The target is the large ribosomal subunit protein bL9 from Myxococcota.

Target sequence: MAKRHVQVVLKKDVDNLGLSGDVVRVRPGFARNFLIPRGKAVIASRENVKQIEHEKALALQRLEKMREAAQEAAKKFDGVELHVAKQVADMDTGKLFGAVSVADIMQALEVRGITDIDKKQVILPEEPIKQTGSYEVTIQLVAGVEVPVKLEVKTAA

Starting binder sequence: SDDDELEEIFEAVEQIYAGLRANFDQFSPELQREIIRAFRKARRAFKRFRKARRAVDTSGDPSREEYRAYGKAKLKFENALMAFLRIPIQ

Structure prediction before any mutation:
Amino acid sequence: MAKRHVQVVLKKDVDNLGLSGDVVRVRPGFARNFLIPRGKAVIASRENVKQIEHEKALALQRLEKMREAAQEAAKKFDGVELHVAKQVADMDTGKLFGAVSVADIMQALEVRGITDIDKKQVILPEEPIKQTGSYEVTIQLVAGVEVPVKLEVKTAA
Amino acid sequence: SDDDELEEIFEAVEQIYAGLRANFDQFSPELQREIIRAFRKARRAFKRFRKARRAVDTSGDPSREEYRAYGKAKLKFENALMAFLRIPIQ
């Protein structure tokens, strides 16, 4: 009699078996007693397709609820312009001694009364901001919601 | 946290993918390929997101580049989750 195998999806890399995300066939005892209890795999068992669609819908609903909450939270940035004052190294060019930092943006947000943004949500432009002028920073909320916010960089008086 | 909830949603995606693979004989070859491609994209985005998240969360003073990498990885992960979950199953 041929030995039965089961399909599993690996959650982690497993030596001599496969990488995370791979679908592999293993003996049922190996899956049941080693892979699954240690969180290394998920069984690819037959389920009713209708049940799978329900599970998809629930997961999508969680993500969409996160997005809706983020879109509502984004409204507090409507019309907001941040101001950062920095000492300049060259008054003629507006060159700064140091680039605008995330800390500078956090302080500017606080001045505007926005205190519920974490530093890792602040996305500065790809090019460092080293001169006075007008720029845009992005506040990354969640579920694909990002808010562009105007930034004015001026000389410290 | 939102990052924890996103990772929990990916765990659900892993379970859904396993269920879909067990039923592949009920899907067209085109749908099979779409499911595999979307899951691989979500898995790759998940790995990159976790790496970038760890870099930012364990650093005492993350660089501008680390914050940007985290933001980019998070956005790609969120989009990949949504793309997978929106595949219509007939």

All structures and outcomes described here are model predictions, untested by experiment.

The first mutant carries E8D, Q15K and L20M in helix 1 of the binder, where E8 forms a salt bridge with target R62, Q15 lies against V42 and L20 against I52. Computed against the baseline, initially the starting design, the outcome is flat for binding. The shorter D8 scarcely reaches R62, K15 keeps V42, and M20 adds K56. The salt bridge may be dispensable, or its loss offset.

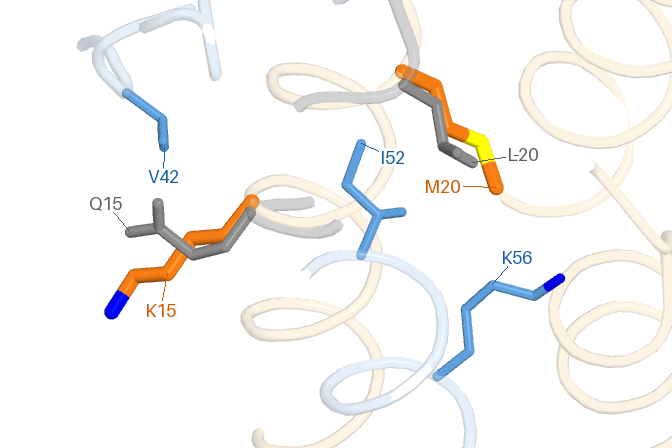
L20M and Q15K near target V42, I52 and K56, with old side chains gray, new ones orange and target residues blue. Dashes in these pictures mark polar contacts in a single prediction; the text counts only contacts that most of the models share.

The next mutant combines I16N, N23S and E78M. In helix 1, I16 rests on target E55 and K56, while N23 touches V49 and hydrogen-bonds to the E47 backbone; in helix 3, E78 bonds to the backbone of A143 and G144. Set against the baseline, its predicted binding is inferior. N16 only grazes E55, S23 loses V49, and M78 trades its hydrogen bonds for contact with L63. A small polar residue at 16 plausibly covers the aliphatic stems of E55 and K56 poorly, although no substitution is isolated.

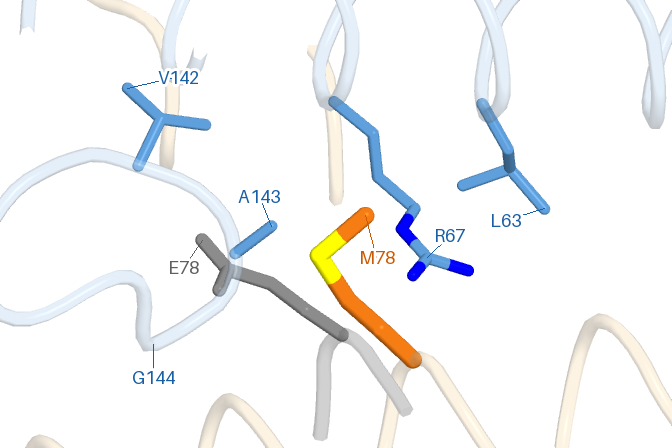
E78M with target L63, R67, V142, A143 and G144.

D2S alters a helix 1 residue touching target M66 and V142, and L85Y a helix 3 residue lying against K56, A59 and L60. If both are introduced, binding is expected to stay about the same. S2 retains only a faint contact with V142, whereas Y85 extends to L63. This patch apparently accommodates an aromatic ring without needing one.

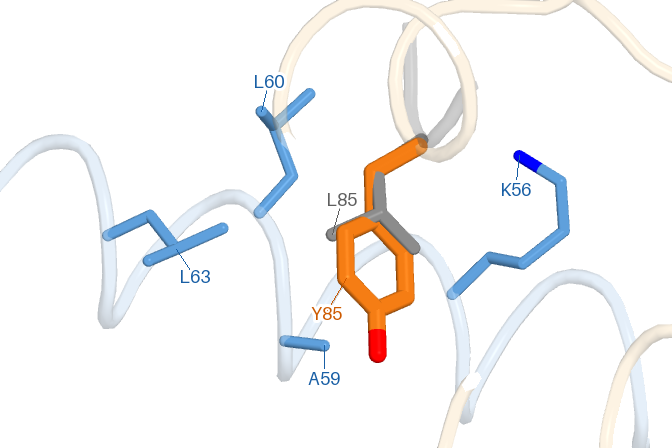
L85Y with target K56, A59, L60 and L63.

E5R reverses a helix 1 charge paired with target R62, and L85R replaces the leucine beside A59 and L60. Relative to the baseline, the modelled mutant probably binds the same. R5 keeps contact with M66 but loses the salt bridge, R85 keeps L60 and a backbone bond to K56, and binder R86 loses L60 and its pairing with E64. Neither salt bridge seems essential.

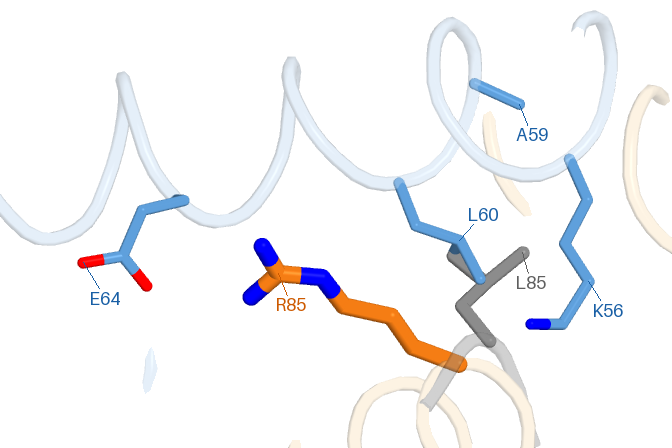
L85R with target K56, A59, L60 and E64.

Y67I, Y70F and M82F all fall in helix 3. Y67 contacts target V102, K119 and K120, Y70 lies against K120, and M82 touches L63. The computed comparison with the baseline is neutral for binding. I67 exchanges V102 and K119 for I123, F70 keeps K120 without a hydroxyl, and F82 spreads over L60, L63, E64 and R67. Gains at 82 could be balancing losses at 67.

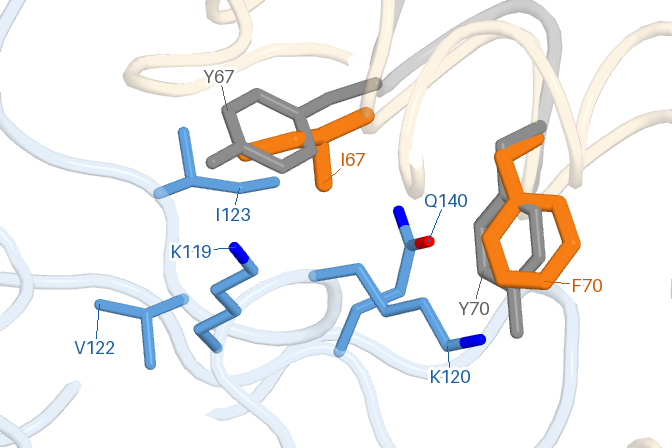
Y67I and Y70F with target K119, K120, V122, I123 and Q140, the old binder overlaid on the new pose.

E5Y and E78H remove two binder glutamates, one paired with target R62 and the other bonded to the backbone of A143 and G144. Predicted binding is indistinguishable from the baseline. Y5 lies along R62 and M66, and H78 touches L63 and A143. Since H78 gives up the same hydrogen bonds as M78, their loss alone is unlikely to explain the earlier decline.

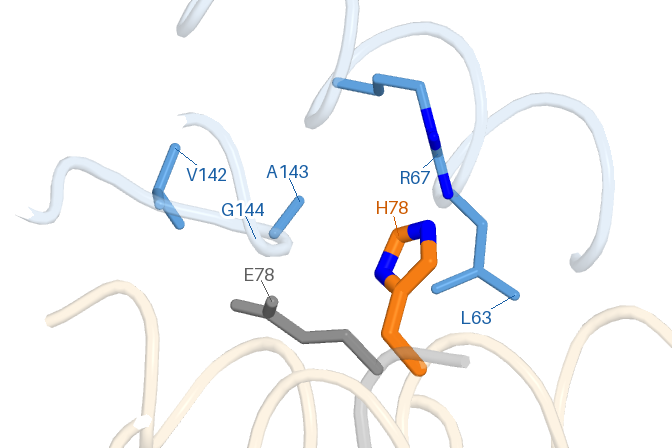
E78H with target L63, R67, V142, A143 and G144.

R68G removes a helix 3 side chain that bonds to the target L124 backbone and touches P125 and E126, while I87V shortens a loop residue with a backbone bond to K56. With both in place, modelled binding is little changed. G68 makes no lasting contact and V87 keeps the bond, suggesting that R68 contributes less than its contacts imply.

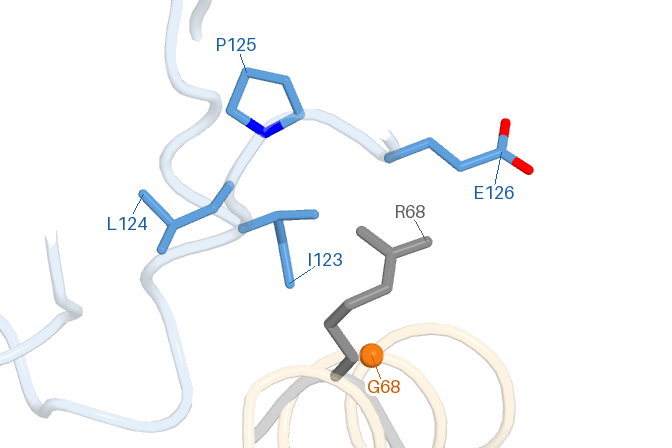
R68G with target I123, L124, P125 and E126.

A12M enlarges a helix 1 residue that just reaches target A59, and F39I replaces a helix 2 ring resting on G21. The mutant is predicted to bind much as the baseline does. M12 extends to L58, A59 and R62, while I39 falls out of contact. Added burial at one site may compensate for the loss at the other.

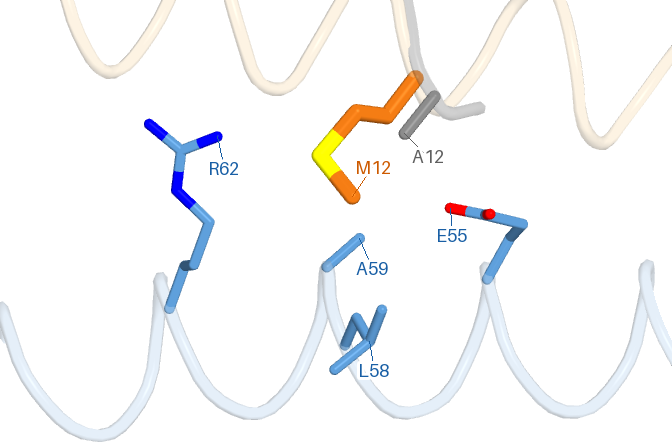
A12M with target E55, L58, A59 and R62.

Q15L and L20E change the binder residues facing target V42 and I52. They accompany R64M in helix 3, where the arginine touches L124 and P128 and bonds to the backbone of P125 and E126. The computed effect on binding is flat. L15 keeps V42, E20 keeps I52 and pairs with K56, and M64 retains the nonpolar contacts without the hydrogen bonds. A long aliphatic stem may be enough at 64.

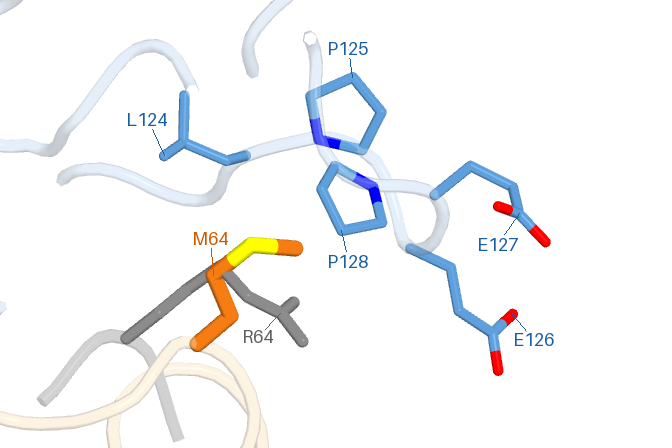
R64M with target L124, P125, E126, E127 and P128.

I9Y replaces a helix 1 residue lying against target R62 and L63, and G71T adds a side chain in helix 3, where the binder backbone bonds to Q140. Set against the baseline, this variant is equivalent in predicted binding. Y9 adds a hydrogen bond to the A59 backbone and T71 touches I123 and Q140. However, binder D2 loses M66 and V142 and E8 loses its salt bridge, perhaps cancelling the gains.

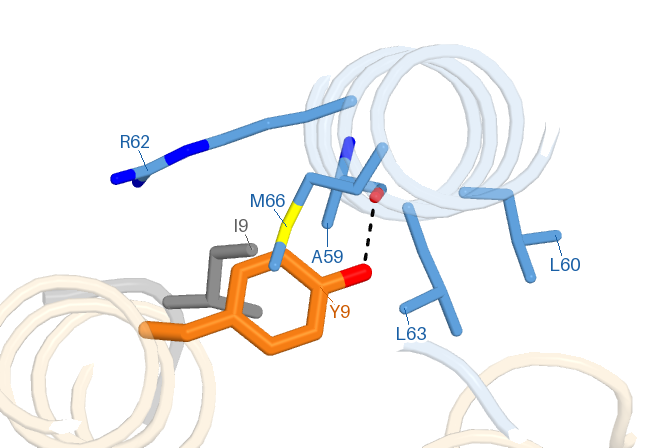
I9Y with target A59, L60, R62, L63 and M66.

R43W, L75I and L85K come together. R43 in helix 2 bonds to the target S20 backbone and touches G21; in helix 3, L75 skims Q140 and G144, and L85 sits on K56, A59 and L60. If they are introduced, binding is expected to weaken. W43 bonds to S20 but leaves G21, I75 meets Q140 and E146, and K85 reaches L63 but loses K56. The contacts offer no clear explanation, and the earlier tolerance of R85 argues against blaming positive charge alone.

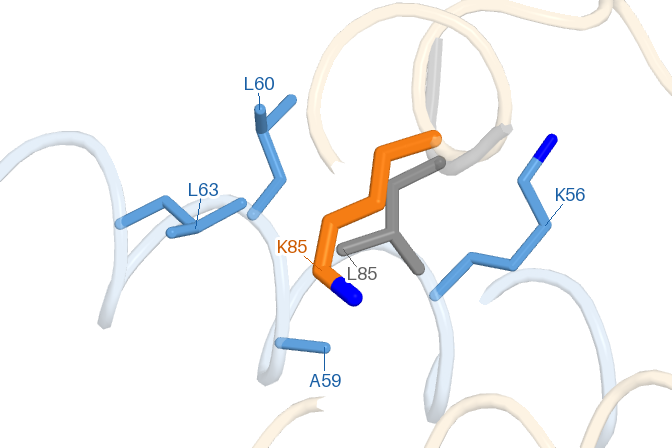
L85K with target K56, A59, L60 and L63.

N23Q lengthens the binder residue beside target E47 and V49, and K72R changes a helix 3 position with no stable contact. Relative to the baseline, the model indicates similar binding. Q23 keeps the bond to the E47 backbone but loses V49, as S23 did, and R72 remains unengaged. The V49 contact therefore appears expendable.

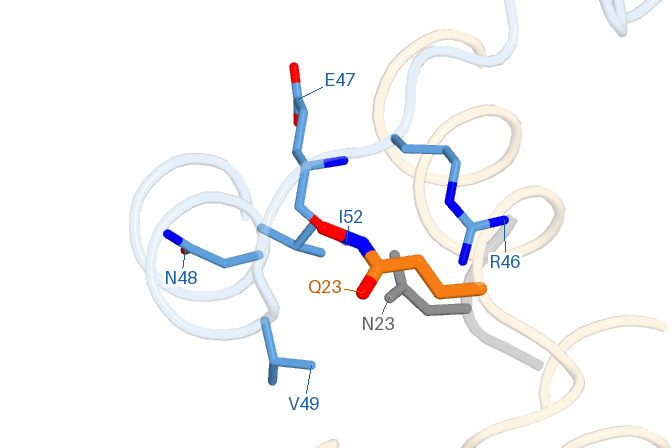
N23Q with target R46, E47, N48, V49 and I52.

A55K, G71A and I87L are combined next. A55 in helix 2 has no persistent target contact, while G71 and I87 form backbone bonds to target Q140 and K56. Computed against the baseline, the outcome is positive for binding, and all three are carried forward in a new baseline. K55 stays out of contact, L87 keeps its bond, and A71 adds contact with I123. Alanine may both fill a small gap and stabilize the helix better than glycine. T71 also reached I123 without a net gain, however, and the credit cannot be assigned.

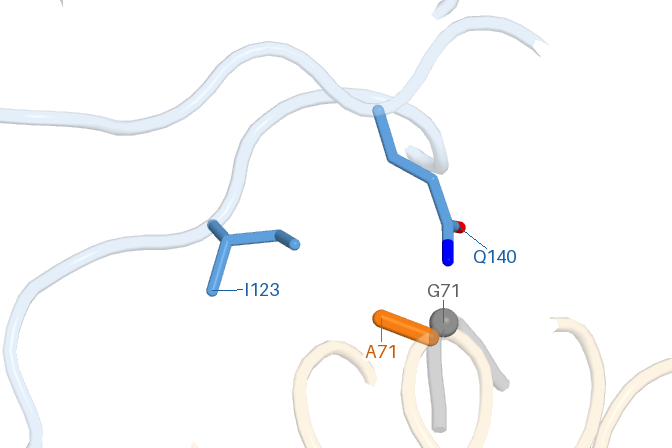
G71A with target I123 and Q140.

E8I, A12I and N23D alter helix 1, where E8 pairs with target R62, A12 lies near A59, and N23 meets E47 and V49. Predicted binding cannot be distinguished from that of the new baseline. I8 hardly reaches R62, but I12 now rests on it. D23 forms a salt bridge with R46 as binder D25 loses its own, so contacts seem to be redistributed with little net effect.

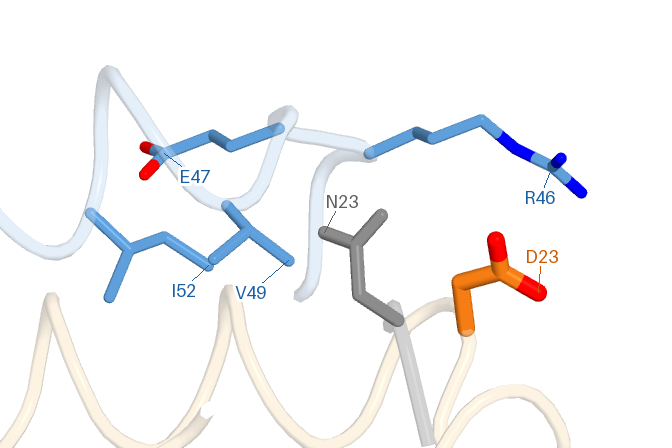
N23D with target R46, E47, V49 and I52.

Y67F removes the hydroxyl from the binder ring against target V102, K119 and K120, and R86K replaces a helix 3 arginine that touches L60 and pairs with E64. With these substitutions, binding is expected to hold steady. F67 preserves the tyrosine's contacts, and K86 keeps L60 but not E64. The hydroxyl seems unnecessary, and the E64 salt bridge again looks optional.

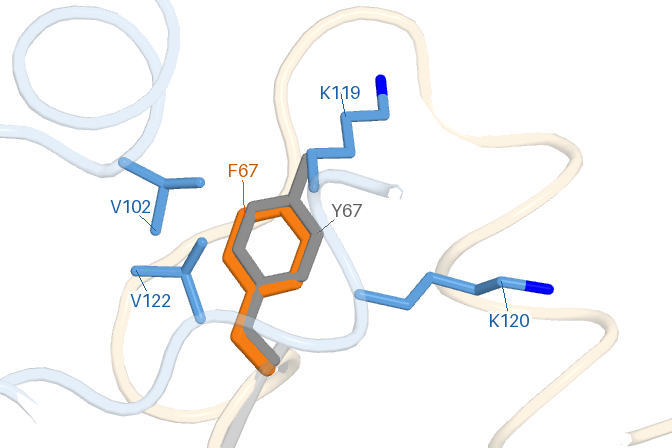
Y67F with target V102, K119, K120 and V122.

A22R changes a helix 1 residue that touches target R46 and bonds to it through the backbone, while M82F replaces the methionine against L63. The modelled mutant probably binds better than the baseline, and it becomes the baseline with both substitutions retained. R22 lies against V9 and G21 on the target's strands, and F82 covers L60, L63, R67 and A143. Binder L6 and L75 gain contacts, while E14, Y17 and A18 lose some. Broader nonpolar packing is a plausible cause, but F82 also appeared in a neutral mutant, so the gain may depend on R22 or on the surrounding sequence.

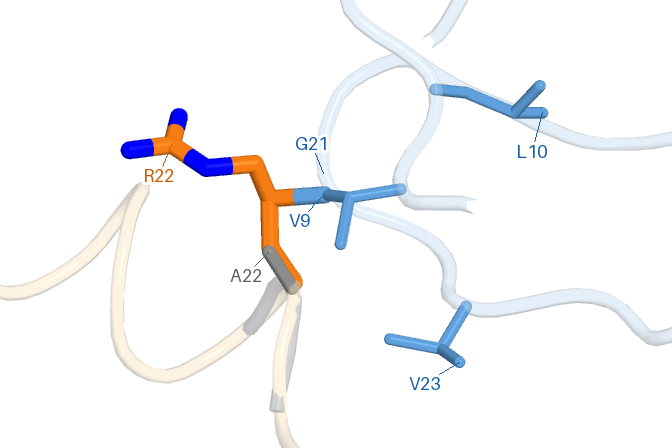
A22R with target V9, L10, G21 and V23, the old binder overlaid on the new pose.

D2F and L6I replace helix 1 residues that both touch target M66 and V142, and Y67W enlarges the ring against V102, K119 and K120. The computed outcome is strongly negative for binding, and the baseline stands. F2 keeps its partners, but I6 only brushes L63 and M66, and W67 loses V102. Binder D3 and V56 also lose K120, and K74 loses Q140. Because I67 gave up V102 without a net penalty, the bulk of tryptophan or the β-branching of I6 is a likelier cause, though F2 cannot be excluded.

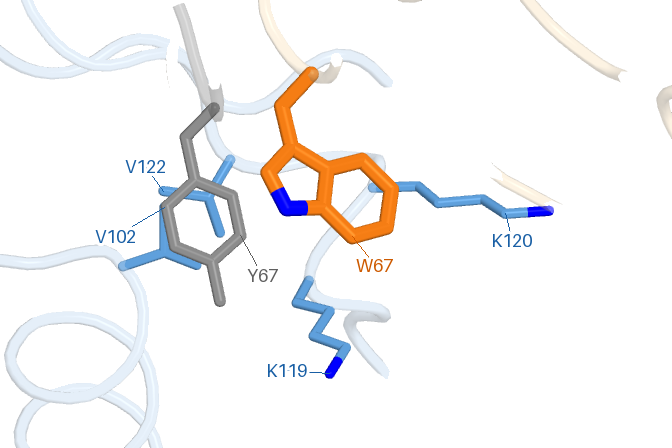
Y67W with target V102, K119, K120 and V122.

The best design overall carries A22R, A55K, G71A, M82F and I87L. It has a confidently modelled interface and is predicted to bind far better than the starting design.

Final binder sequence: SDDDELEEIFEAVEQIYAGLRRNFDQFSPELQREIIRAFRKARRAFKRFRKARRKVDTSGDPSREEYRAYAKAKLKFENALFAFLRLPIQ

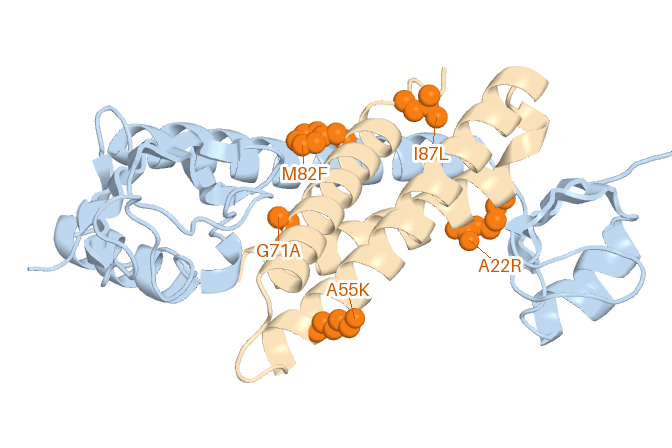
The final complex, with the target pale blue, the binder pale orange and side chains that differ from the start as orange spheres.

The predictions favor a binder that packs against the target helix running through K56, L60, L63 and M66, with nonpolar side chains at binder positions 6, 9 and 16 and phenylalanine at 82. On the neighbouring surface, they favor a small alanine at 71 beside target I123, and the enclosure of K120 by binder V56, Y70, the acidic D3 and D57, and a tyrosine or phenylalanine at 67. The best design also places arginine at 22 against target V9 and G21. These preferences are inferred from combined substitutions.

Binder positions 5, 8, 20, 23, 64, 68 and 86 appear permissive, and the salt bridges to target R62 and E64 seem to matter little. The combinations to avoid, on these predictions, are I16N with N23S and E78M, R43W with L75I and L85K, and above all D2F with L6I and Y67W, which loosens the modelled packing around target M66, V142 and K120.